Designing an antibody against a Blautia HPr protein

The target was a PTS HPr component family protein from Blautia.

Target sequence: MCERTVRFSEINEIKEFVSAACRCKFDIDVVSGRIVIDAKSILGMLSLNWDEELRVVYEEQDPQFENVLQKYMTS

Starting antibody Fv, with its heavy chain (HC) and light chain (LC) each numbered sequentially: VH: EVQLVESGGGLVQPGGSLRLSCAASGFTFSNYWMNWVRQAPGKGLEWVGQIRNKANGYTTHYAESVKGRFTISRDDSKNSLYLQMNSLKTEDTAVYYCARSKPGITPSFAYWGQGTTVTVSS VL: DIVMTQTPLSLSVTPGQPASISCKSSQSVVVLRGISALNWVLQKPGQSPQRLIYEEYLRDSGVPDRFSGSGSGTDFTLKISRVEAEDVGVYYCMQSRGSPTFGQGTKLEIK

Modelled complex:
């Protein structure tokens, strides 16, 4: 079980994140407070409040996905 | 692996009734919304209706062409989806698929069953 | 209901050549920030439908990147950059902004 904290500042960052998530075969969740969203849904991700830190939760490591995560990690 | 298996199709006369089942496995059934989609012989796909999960009130929605005649239900303890079809018409002749969608803003059908054939004929 | 209109209804393509399928909706299917609830579904001969593209341009897992979706709120295109024999079947667009509705289908054949 992997968890990273991220923040996005513009729509293109969210699009890049979703695209990277879609390439993964494993499920990836994004948690905002009590809301859980499929990281593979651009519409779901765009419905979140971007002013806040988001928790990315997943069970497998993928080097390309990790590279994208590092760009947006807050800690 | 995610599996959806429809059953209960057959030959029925106009005005008759038929009940279809969809057995789900390989996922937590109660977390998902479920849909019926049909395909008349030689024709395209037509969404029939949806039932949401318990967290979303088990609400149902139907295509206008079946409203009042078809009822969708589910039994989460049996991982099963049902379609009760009443007052059947020849236009209801089709292969019926069950399809899974995630709860959310807009449904999309990532997983489909193999289908079961319903023939409504004199 | 939102009516989905596909063109062409039939398409015969030499292997290795590109293909393009158009889908138009009778009203906007935009949900958020210009992104539409538009899906592409393939039904191969004798098989159940399978999702290819969802949310306008997102490829489902295992779908090759030679498939791409694009569009606006009412006009959408599925492109196959290099058609292969395994691509034969009927392609449907589907909107899910409202109650889901499908286009008539486009039959892709190899010539």
């Amino acid at each position: 079980m992997c968890e990273r904290t991220v923040r996005f500042s513009e729509i293109n960052e969210i699009k890049e994140f979703v695209s990277a998530a879609c390439r993964c075969k494993f499920d990836i969740d994004v948690v905002s407070g009590r809301i859980v969203i499929d990281a593979k849904s651009i519409l779901g991700m765009l419905s979140l409040n971007w002013d806040e830190e988001l928790r990315v939760v997943y069970e497998e490591q993928d080097p390309q996905f990790e590279n994208v995560l590092q760009k947006y990690m807050t800690s | 692996e995610v599996q959806l298996v429809e059953s209960g199709g057959g030959l029925v006369q106009p005005g008759g009734s038929l009940r279809l089942s969809c057995a789900a496995s390989g996922f937590t059934f109660s977390n998902y919304w479920m849909n019926w989609v049909r395909q008349a012989p030689g024709k395209g796909l037509e969404w029939v209706g949806q039932i949401r999960n318990k967290a979303n009130g088990y609400t149902t929605h139907y295509a206008e062409s079946v409203k009042g005649r078809f009822t969708i239900s589910r039994d989460d303890s049996k991982n099963s989806l049902y379609l009760q079809m009443n007052s059947l018409k020849t236009e209801d002749t089709a292969v019926y698929y069950c399809a899974r969608s995630k709860p959310g803003i807009t449904p999309s059908f990532a997983y489909w069953g193999q289908g079961t054939t319903v023939t409504v004929s004199s | 209901d939102i009516v989905m209109t596909q063109t062409p209804l039939s398409l015969s393509v030499t292997p290795g050549q590109p293909a393009s399928i158009s889908c138009k909706s009778s009203q906007s299917v935009v949900v958020l920030r210009g992104i539409s609830a538009l899906n592409w579904v393939l039904q191969k001969p004798g098989q159940s439908p399978q999702r290819l593209i969802y949310e306008e341009y997102l490829r489902d897992s295992g779908v090759p990147d030679r498939f791409s979706g694009s569009g606006s709120g009412t006009d959408f295109t599925l492109k196959i950059s290099r058609v292969e024999a395994e691509d034969v079947g009927v392609y449907y667009c589907m909107q899910s902004r409202g109650s889901p509705t499908f286009g008539q289908g486009t039959k892709l054949e190899i010539k």

All structures and binding outcomes described here were computed rather than measured.

The first step changed LC Tyr54 to Leu, LC Leu58 to Val and LC Arg59 to Met. The tyrosine had hydrogen-bonded to the backbone of target Lys40, the leucine had rested against target Val18, Cys22 and Ile42, and the arginine had grazed that cysteine. After these mutations, predicted affinity was far lower. No reliable pose emerged, perhaps because both a hydrogen bond and hydrophobic reach were sacrificed. The starting design remained the baseline, the best design so far.

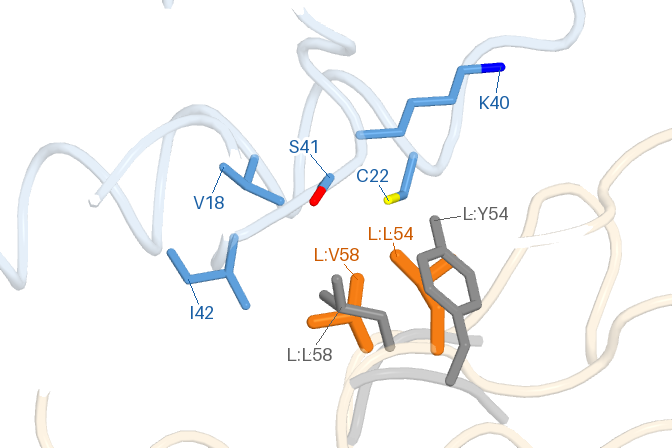
LC Leu58 to Val and Tyr54 to Leu near target Val18, Cys22, Lys40 and Ile42, with old side chains gray, new ones orange and target residues blue. Here and below, any dashes link polar atoms that lie close in one sampled model; the text goes by what most predictions agree on, which may be fewer bonds.

Step two changed LC Ser36 to Glu and LC Tyr54 to Glu. The serine had brushed target Leu43, while the tyrosine, a framework residue, had held target Lys40. Modelled binding afterward was far weaker, with no dependable pose. Two new acids may have been costly to bury near a hydrophobic surface.

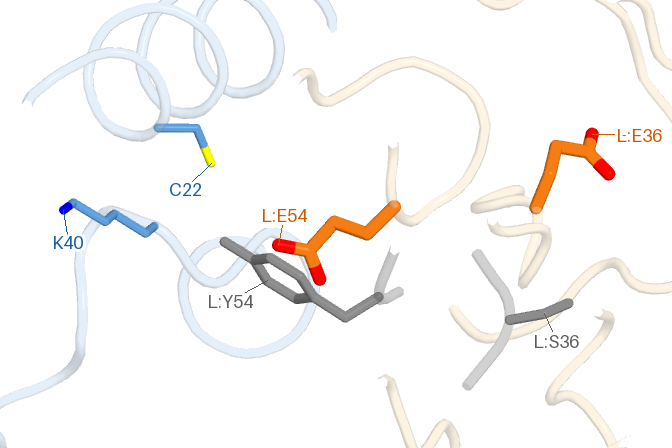
LC Tyr54 to Glu and Ser36 to Glu, with target Cys22 and Lys40.

Step three changed HC Lys102 to Arg and HC Thr106 to Val, both in CDR-H3. The lysine had formed a salt bridge with target Asp38, and the threonine had skimmed target Leu43. With this pair, predicted binding got better, and the variant became the baseline. The arginine bridged target Asp29 and Asp38 and bonded to the backbone of target Ile28, while HC Tyr32 gained a hydrogen bond to target Asp27. The valine stayed peripheral. Arginine's broad charged head plausibly suited this acidic patch, although neither mutation was tested alone.

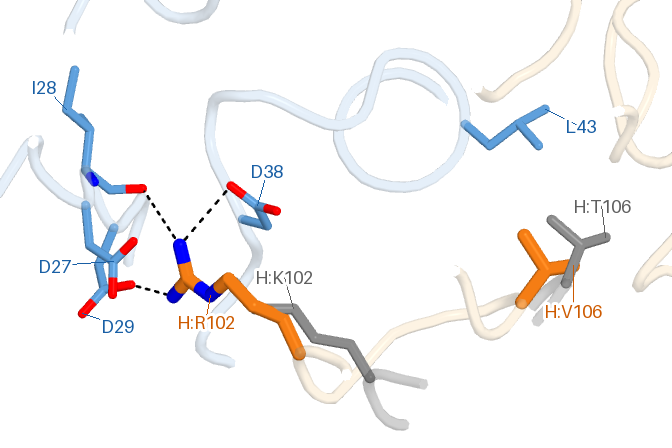
HC Lys102 to Arg and Thr106 to Val, with target Asp27, Ile28, Asp29, Asp38 and Leu43.

Step four changed HC Arg100 to Phe, HC Arg102 to Ser and LC Leu32 to Phe. These had respectively grazed target Asp27, bridged the acidic patch and leaned on target Leu46. The resulting complex was predicted to be far looser than the baseline and had no clear pose. Serine could not supply the salt bridges, which probably contributed.

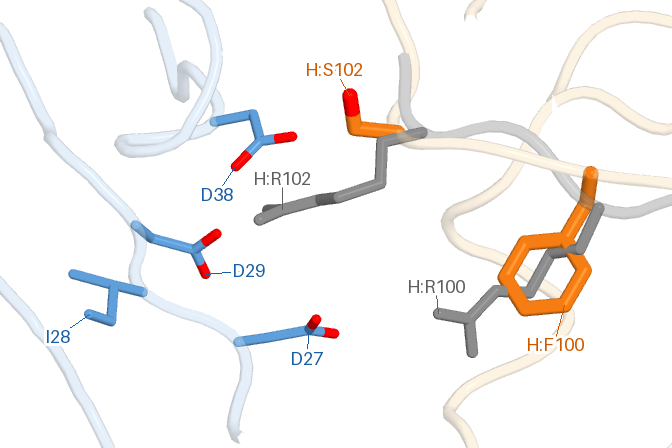
HC Arg102 to Ser and Arg100 to Phe, laid onto the earlier pose beside target Asp27, Asp29 and Asp38.

Step five changed LC Tyr54 to Asn and LC Leu58 to Val, shortening the residues that met target Lys40 and the target's Val18, Cys22 and Ile42 cluster. After both mutations, computed affinity was much lower. The antibody could not be placed reliably, possibly because the smaller side chains fell short of their partners.

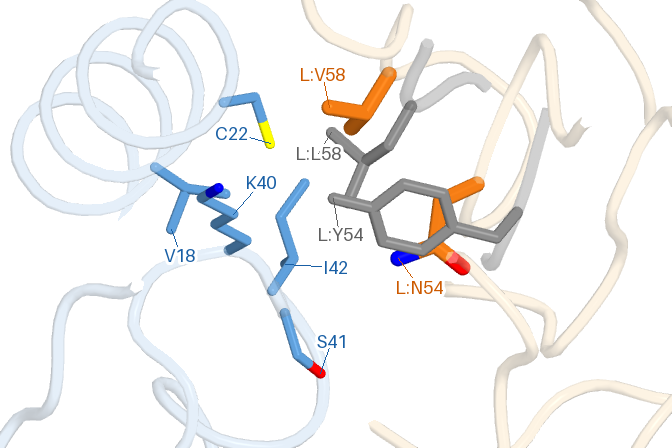
LC Leu58 to Val and Tyr54 to Asn, with target Val18, Cys22, Lys40 and Ile42.

Step six changed HC Tyr32 to Val and LC Ile35 to Leu. The tyrosine had bonded to target Asp27, and the isoleucine had touched target Ile42 and Leu43. Predicted binding afterward was about the same, so the baseline stood. The leucine kept both hydrophobic contacts. The valine lost the hydrogen bond, but HC Arg100 and Arg102 formed salt bridges with target Asp27, perhaps compensating.

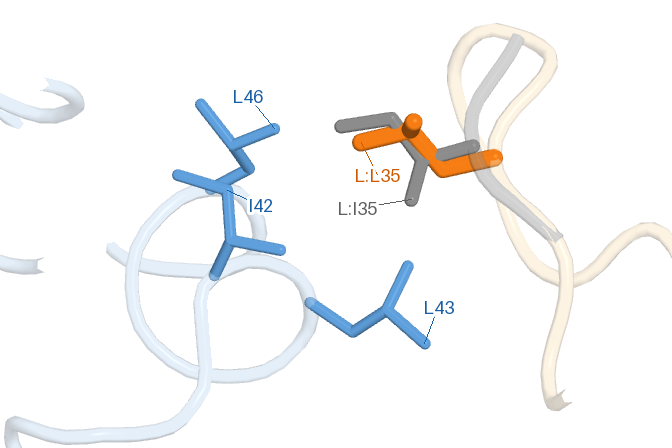
LC Ile35 to Leu, with target Ile42, Leu43 and Leu46.

Step seven changed HC Arg102 to Leu at the acidic patch and LC Arg33 to Leu, where the arginine had lain against target Leu46. For these mutations, modelled binding got far worse, and no trustworthy pose appeared. A leucine facing aspartates would offer them no charge partner, a likely part of the problem.

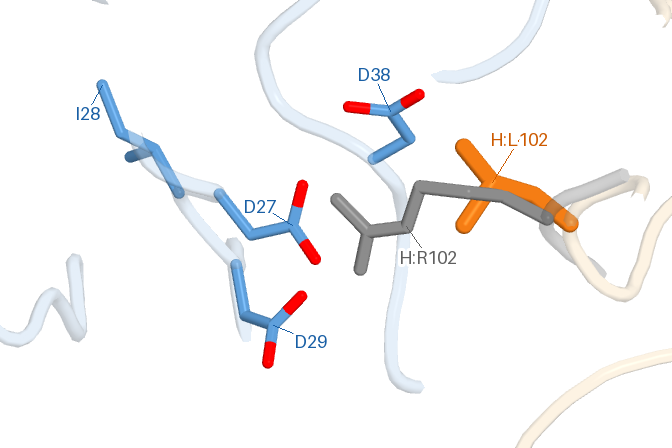
HC Arg102 to Leu, laid onto the earlier pose beside target Asp27, Asp29 and Asp38.

Step eight changed LC Tyr54 to Phe and LC Glu55 to Phe. Next to the tyrosine's bond with target Lys40, the glutamate had hydrogen-bonded to target Ser41 and the backbone of target Ile42 and Leu43. This complex was predicted to be looser than the baseline. The rings touched target Cys22, Ile42 and Leu43 but made none of those bonds, and HC Arg102 lost its bridge to target Asp29. Glutamate probably capped the exposed backbone amides at the start of a target helix, which phenylalanine cannot do.

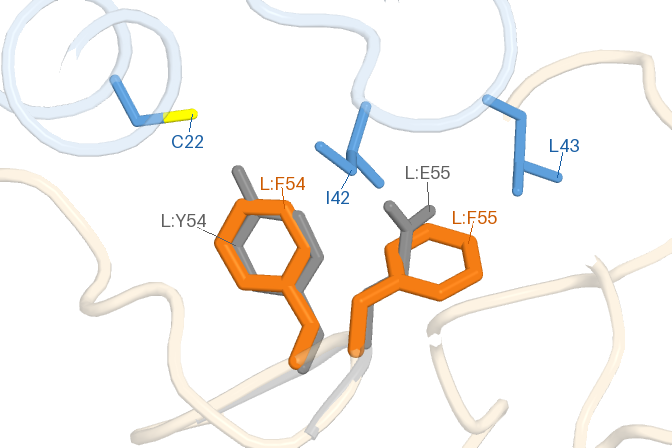
LC Glu55 to Phe and Tyr54 to Phe near target Cys22, Ile42 and Leu43, with the old binder laid onto the new pose.

Step nine changed LC Leu32 to Ile and LC Asp60 to Arg. The leucine had contacted target Leu46, whereas the aspartate had no consistent partner. After these mutations, predicted affinity was higher, and both were carried forward. The isoleucine reached target Leu43 as well as Leu46, and the arginine bridged to target Asp38 despite lying near the positive target Lys40. LC Ser61 also engaged target Cys22 and Arg23. Broader packing, better charge pairing or both could have helped.

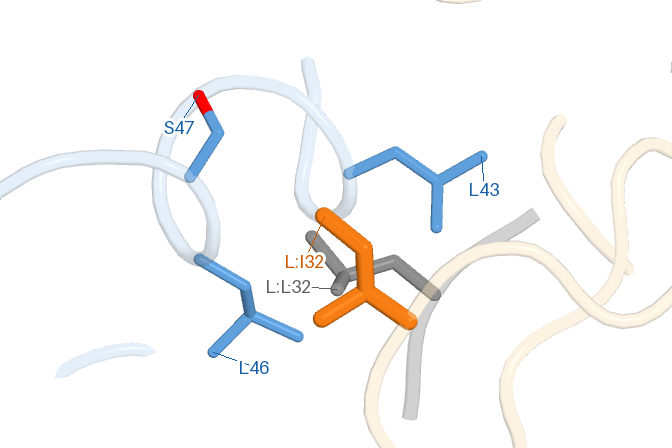
LC Leu32 to Ile, with target Leu43, Leu46 and Ser47.

Step ten changed HC Tyr58 to Gly and HC Arg102 to Asn. The tyrosine had made no lasting contact, while the arginine had bridged target Asp29 and Asp38. Computed binding afterward was much weaker. Asparagine still touched target Asp38 but formed neither salt bridge, suggesting that contact alone was insufficient. The glycine may also have loosened its loop.

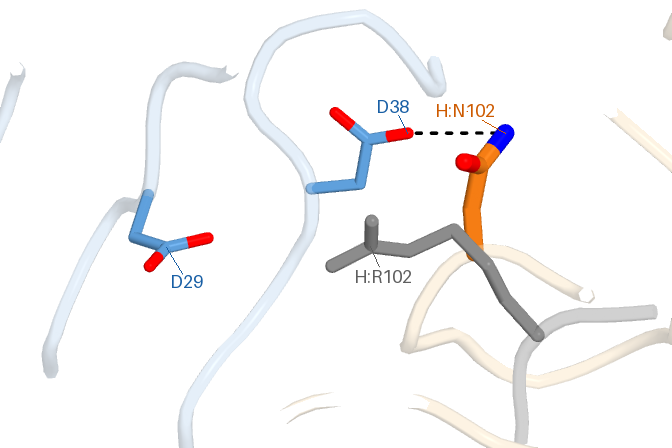
HC Arg102 to Asn, with target Asp29 and Asp38.

Step eleven changed HC Trp33 to Asp, HC Pro103 to Arg and LC Ile32 back to Leu. Only the isoleucine had steady partners, target Leu43 and Leu46. With this trio, predicted binding got far worse. The new arginine bridged to target Asp29 and the leucine met target Leu46 and Ser47, but LC Arg60 lost its salt bridge. The contacts did not readily explain so large a drop.

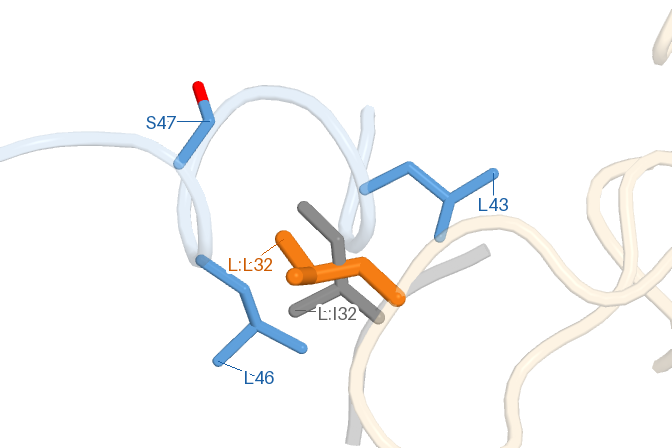
LC Ile32 to Leu, with target Leu43, Leu46 and Ser47.

Step twelve changed LC Tyr54 to Phe and LC Glu55 to Lys, the pair that had hydrogen-bonded along target Lys40 through Leu43. The complex was expected to be far looser than the baseline, and its pose was unresolved. A positive lysine would probably be a poor partner for backbone amides that need a hydrogen bond acceptor.

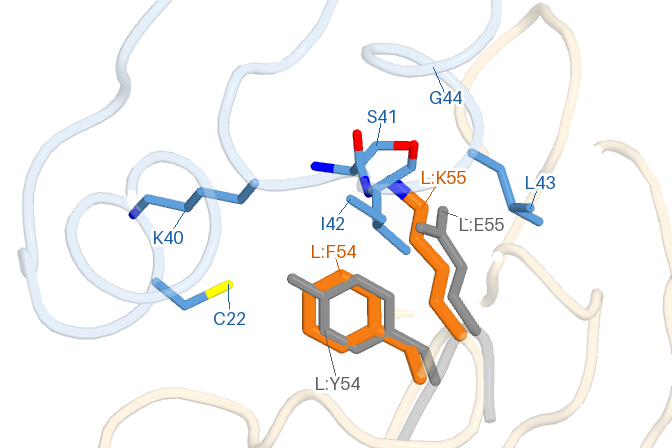
LC Glu55 to Lys and Tyr54 to Phe, laid onto the earlier pose beside target Lys40, Ser41, Ile42 and Leu43.

Step thirteen changed LC Ile35 to Leu, LC Tyr54 to His and LC Arg60 to Gln. The isoleucine had touched target Ile42 and Leu43, the tyrosine had held target Lys40, and the arginine had paired with target Asp38. After these mutations, modelled affinity was higher, giving a new baseline. Histidine preserved the backbone bond to target Lys40, leucine kept target Ile42, and glutamine only brushed target Cys22. HC Arg102 added contacts with target Asp27 and Ile28, and HC Ile105 met target Gly44. Removing a positive charge beside target Lys40 may have helped, but the three effects could not be separated.

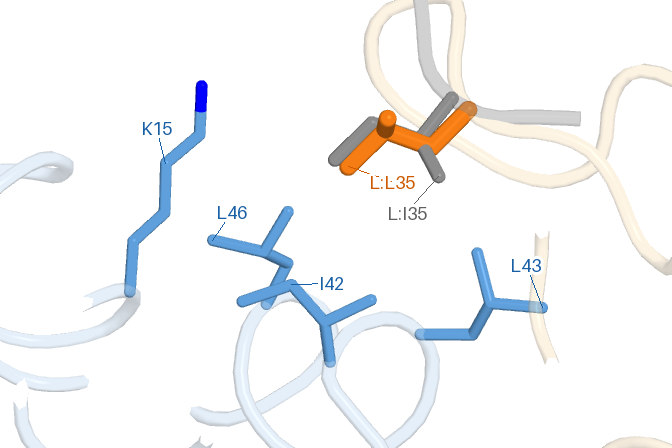
LC Ile35 to Leu, with target Lys15, Ile42, Leu43 and Leu46.

Step fourteen changed LC Tyr57 to Leu and LC Arg59 to Val in CDR-L2. The tyrosine had grazed target Lys15 and Ile42, and the arginine had skimmed target Cys22. Predicted binding afterward was far weaker. Both replacements remained marginal, while the HC lost its bond to target Ile28 and its contact with target Gly44. Local contacts gave little explanation, so the effect may have been indirect.

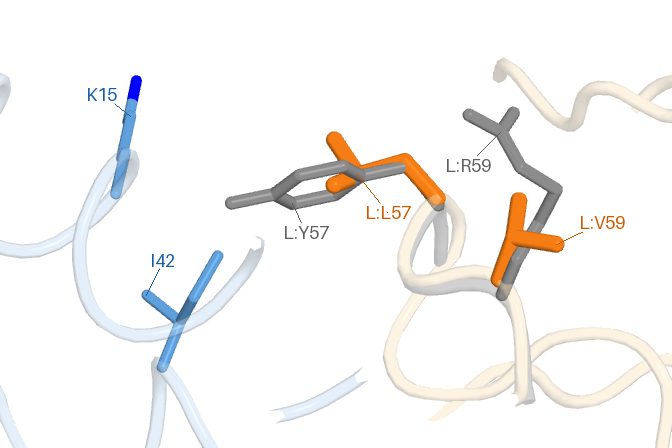
LC Tyr57 to Leu and Arg59 to Val, with target Lys15 and Ile42.

Step fifteen changed LC Glu55 to Tyr and LC Ser61 to Arg. The glutamate had gripped target Ser41 through Leu43, and the serine had bonded to the backbone of target Cys22 and Arg23. Here, computed binding got much worse, with no convincing pose. Bulky replacements probably fitted poorly so close to the target's backbone.

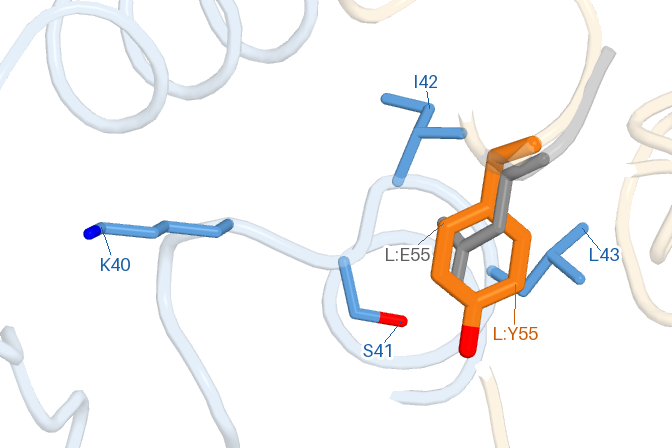
LC Glu55 to Tyr, laid onto the earlier pose beside target Ser41, Ile42 and Leu43.

Step sixteen changed HC Tyr32 to Arg, HC Val106 to Ala and LC His54 to Gln. These had respectively bonded to target Asp27, brushed target Leu43 and bonded to target Lys40. The complex was predicted to be looser than the baseline. Yet the arginine bridged target Asp27 and Asp29, the alanine stayed peripheral and the glutamine kept the backbone bond, leaving the decline unexplained.

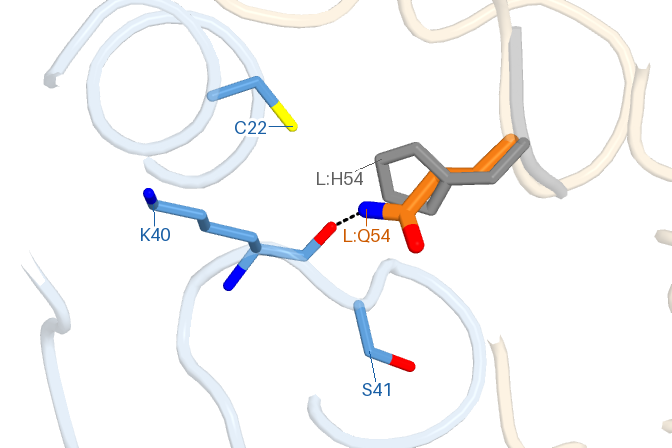
LC His54 to Gln, with target Cys22, Lys40 and Ser41.

Step seventeen changed HC Arg102 to Lys, LC Arg33 to Lys and LC Leu35 to Lys. The first had held the acidic patch, the second target Ile11 and Leu46, and the third target Ile42. After these mutations, predicted affinity was far lower. HC Lys102 kept both salt bridges, but LC Lys33 lost target Ile11, and LC Lys35 traded its packing for a position near target Lys15. Repulsion and lost hydrophobic contact were plausible causes.

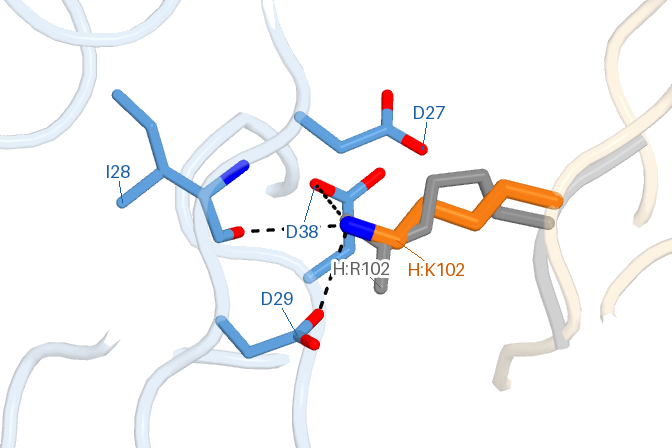
HC Arg102 to Lys, with target Asp27, Ile28, Asp29 and Asp38.

Step eighteen changed LC Ala37 to Ile and LC Arg59 to Leu, which had lightly touched target Leu43 and Cys22, respectively. Modelled binding afterward was much weaker. Both contacts stayed slight, LC Leu35 gained target Leu43, and HC Ile105 lost target Gly44. These small shifts did not account for the result.

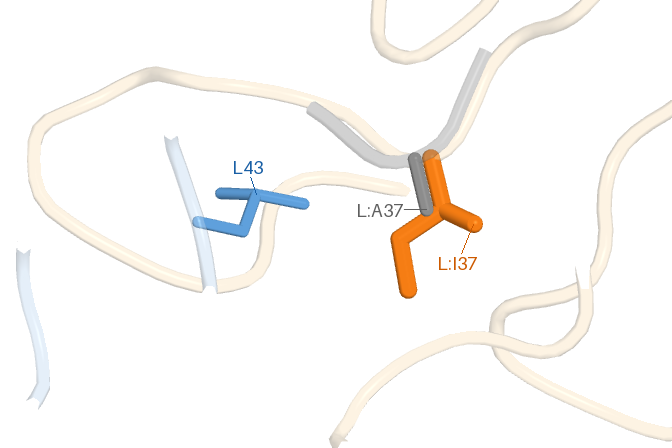
LC Ala37 to Ile, with target Leu43.

The best design was therefore the one from step thirteen, predicted to bind far better than the start and with a confidently modelled interface. It carried HC Lys102 to Arg and Thr106 to Val, plus LC Leu32 to Ile, Ile35 to Leu, Tyr54 to His and Asp60 to Gln.

Final sequence: VH: EVQLVESGGGLVQPGGSLRLSCAASGFTFSNYWMNWVRQAPGKGLEWVGQIRNKANGYTTHYAESVKGRFTISRDDSKNSLYLQMNSLKTEDTAVYYCARSRPGIVPSFAYWGQGTTVTVSS VL: DIVMTQTPLSLSVTPGQPASISCKSSQSVVVIRGLSALNWVLQKPGQSPQRLIHEEYLRQSGVPDRFSGSGSGTDFTLKISRVEAEDVGVYYCMQSRGSPTFGQGTKLEIK

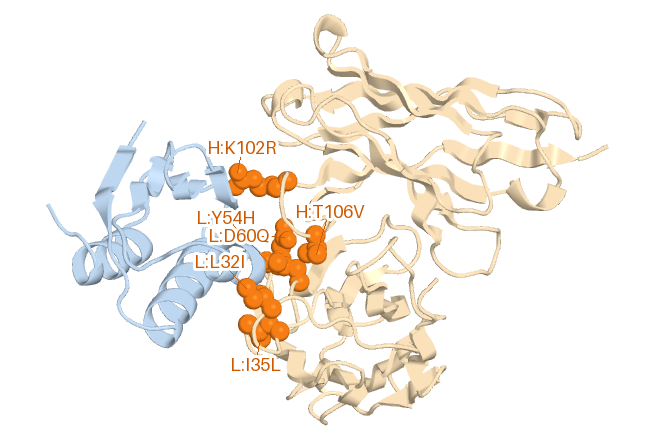
The final complex, with the target pale blue, the binder pale orange and side chains that differ from the start as orange spheres.

Against this target, the predictions favored a long positive side chain, preferably arginine, at HC 102 facing target Asp29 and Asp38, with HC Tyr32 bonding to target Asp27. They also favored polar partners for the target's backbone: LC Glu55 at target Ile42 and Leu43, LC His54 or Tyr54 at target Lys40, and a small LC Ser61 at target Cys22 and Arg23. Aliphatic LC Val31, Ile32, Leu35 and Leu58, helped by the long LC Arg33, covered the hydrophobic surface around target Val18, Ile42, Leu43 and Leu46.

The predictions disfavored variants that neutralized HC 102, replaced LC Glu55, shortened LC Leu58 or put a lysine beside target Lys15. Every variant with a hydrophobic replacement for LC Arg59 also fared badly despite that residue's slight contact, and extra salt bridges did not guarantee a gain. Because mutations always came in groups, each of these single-position preferences remained an inference.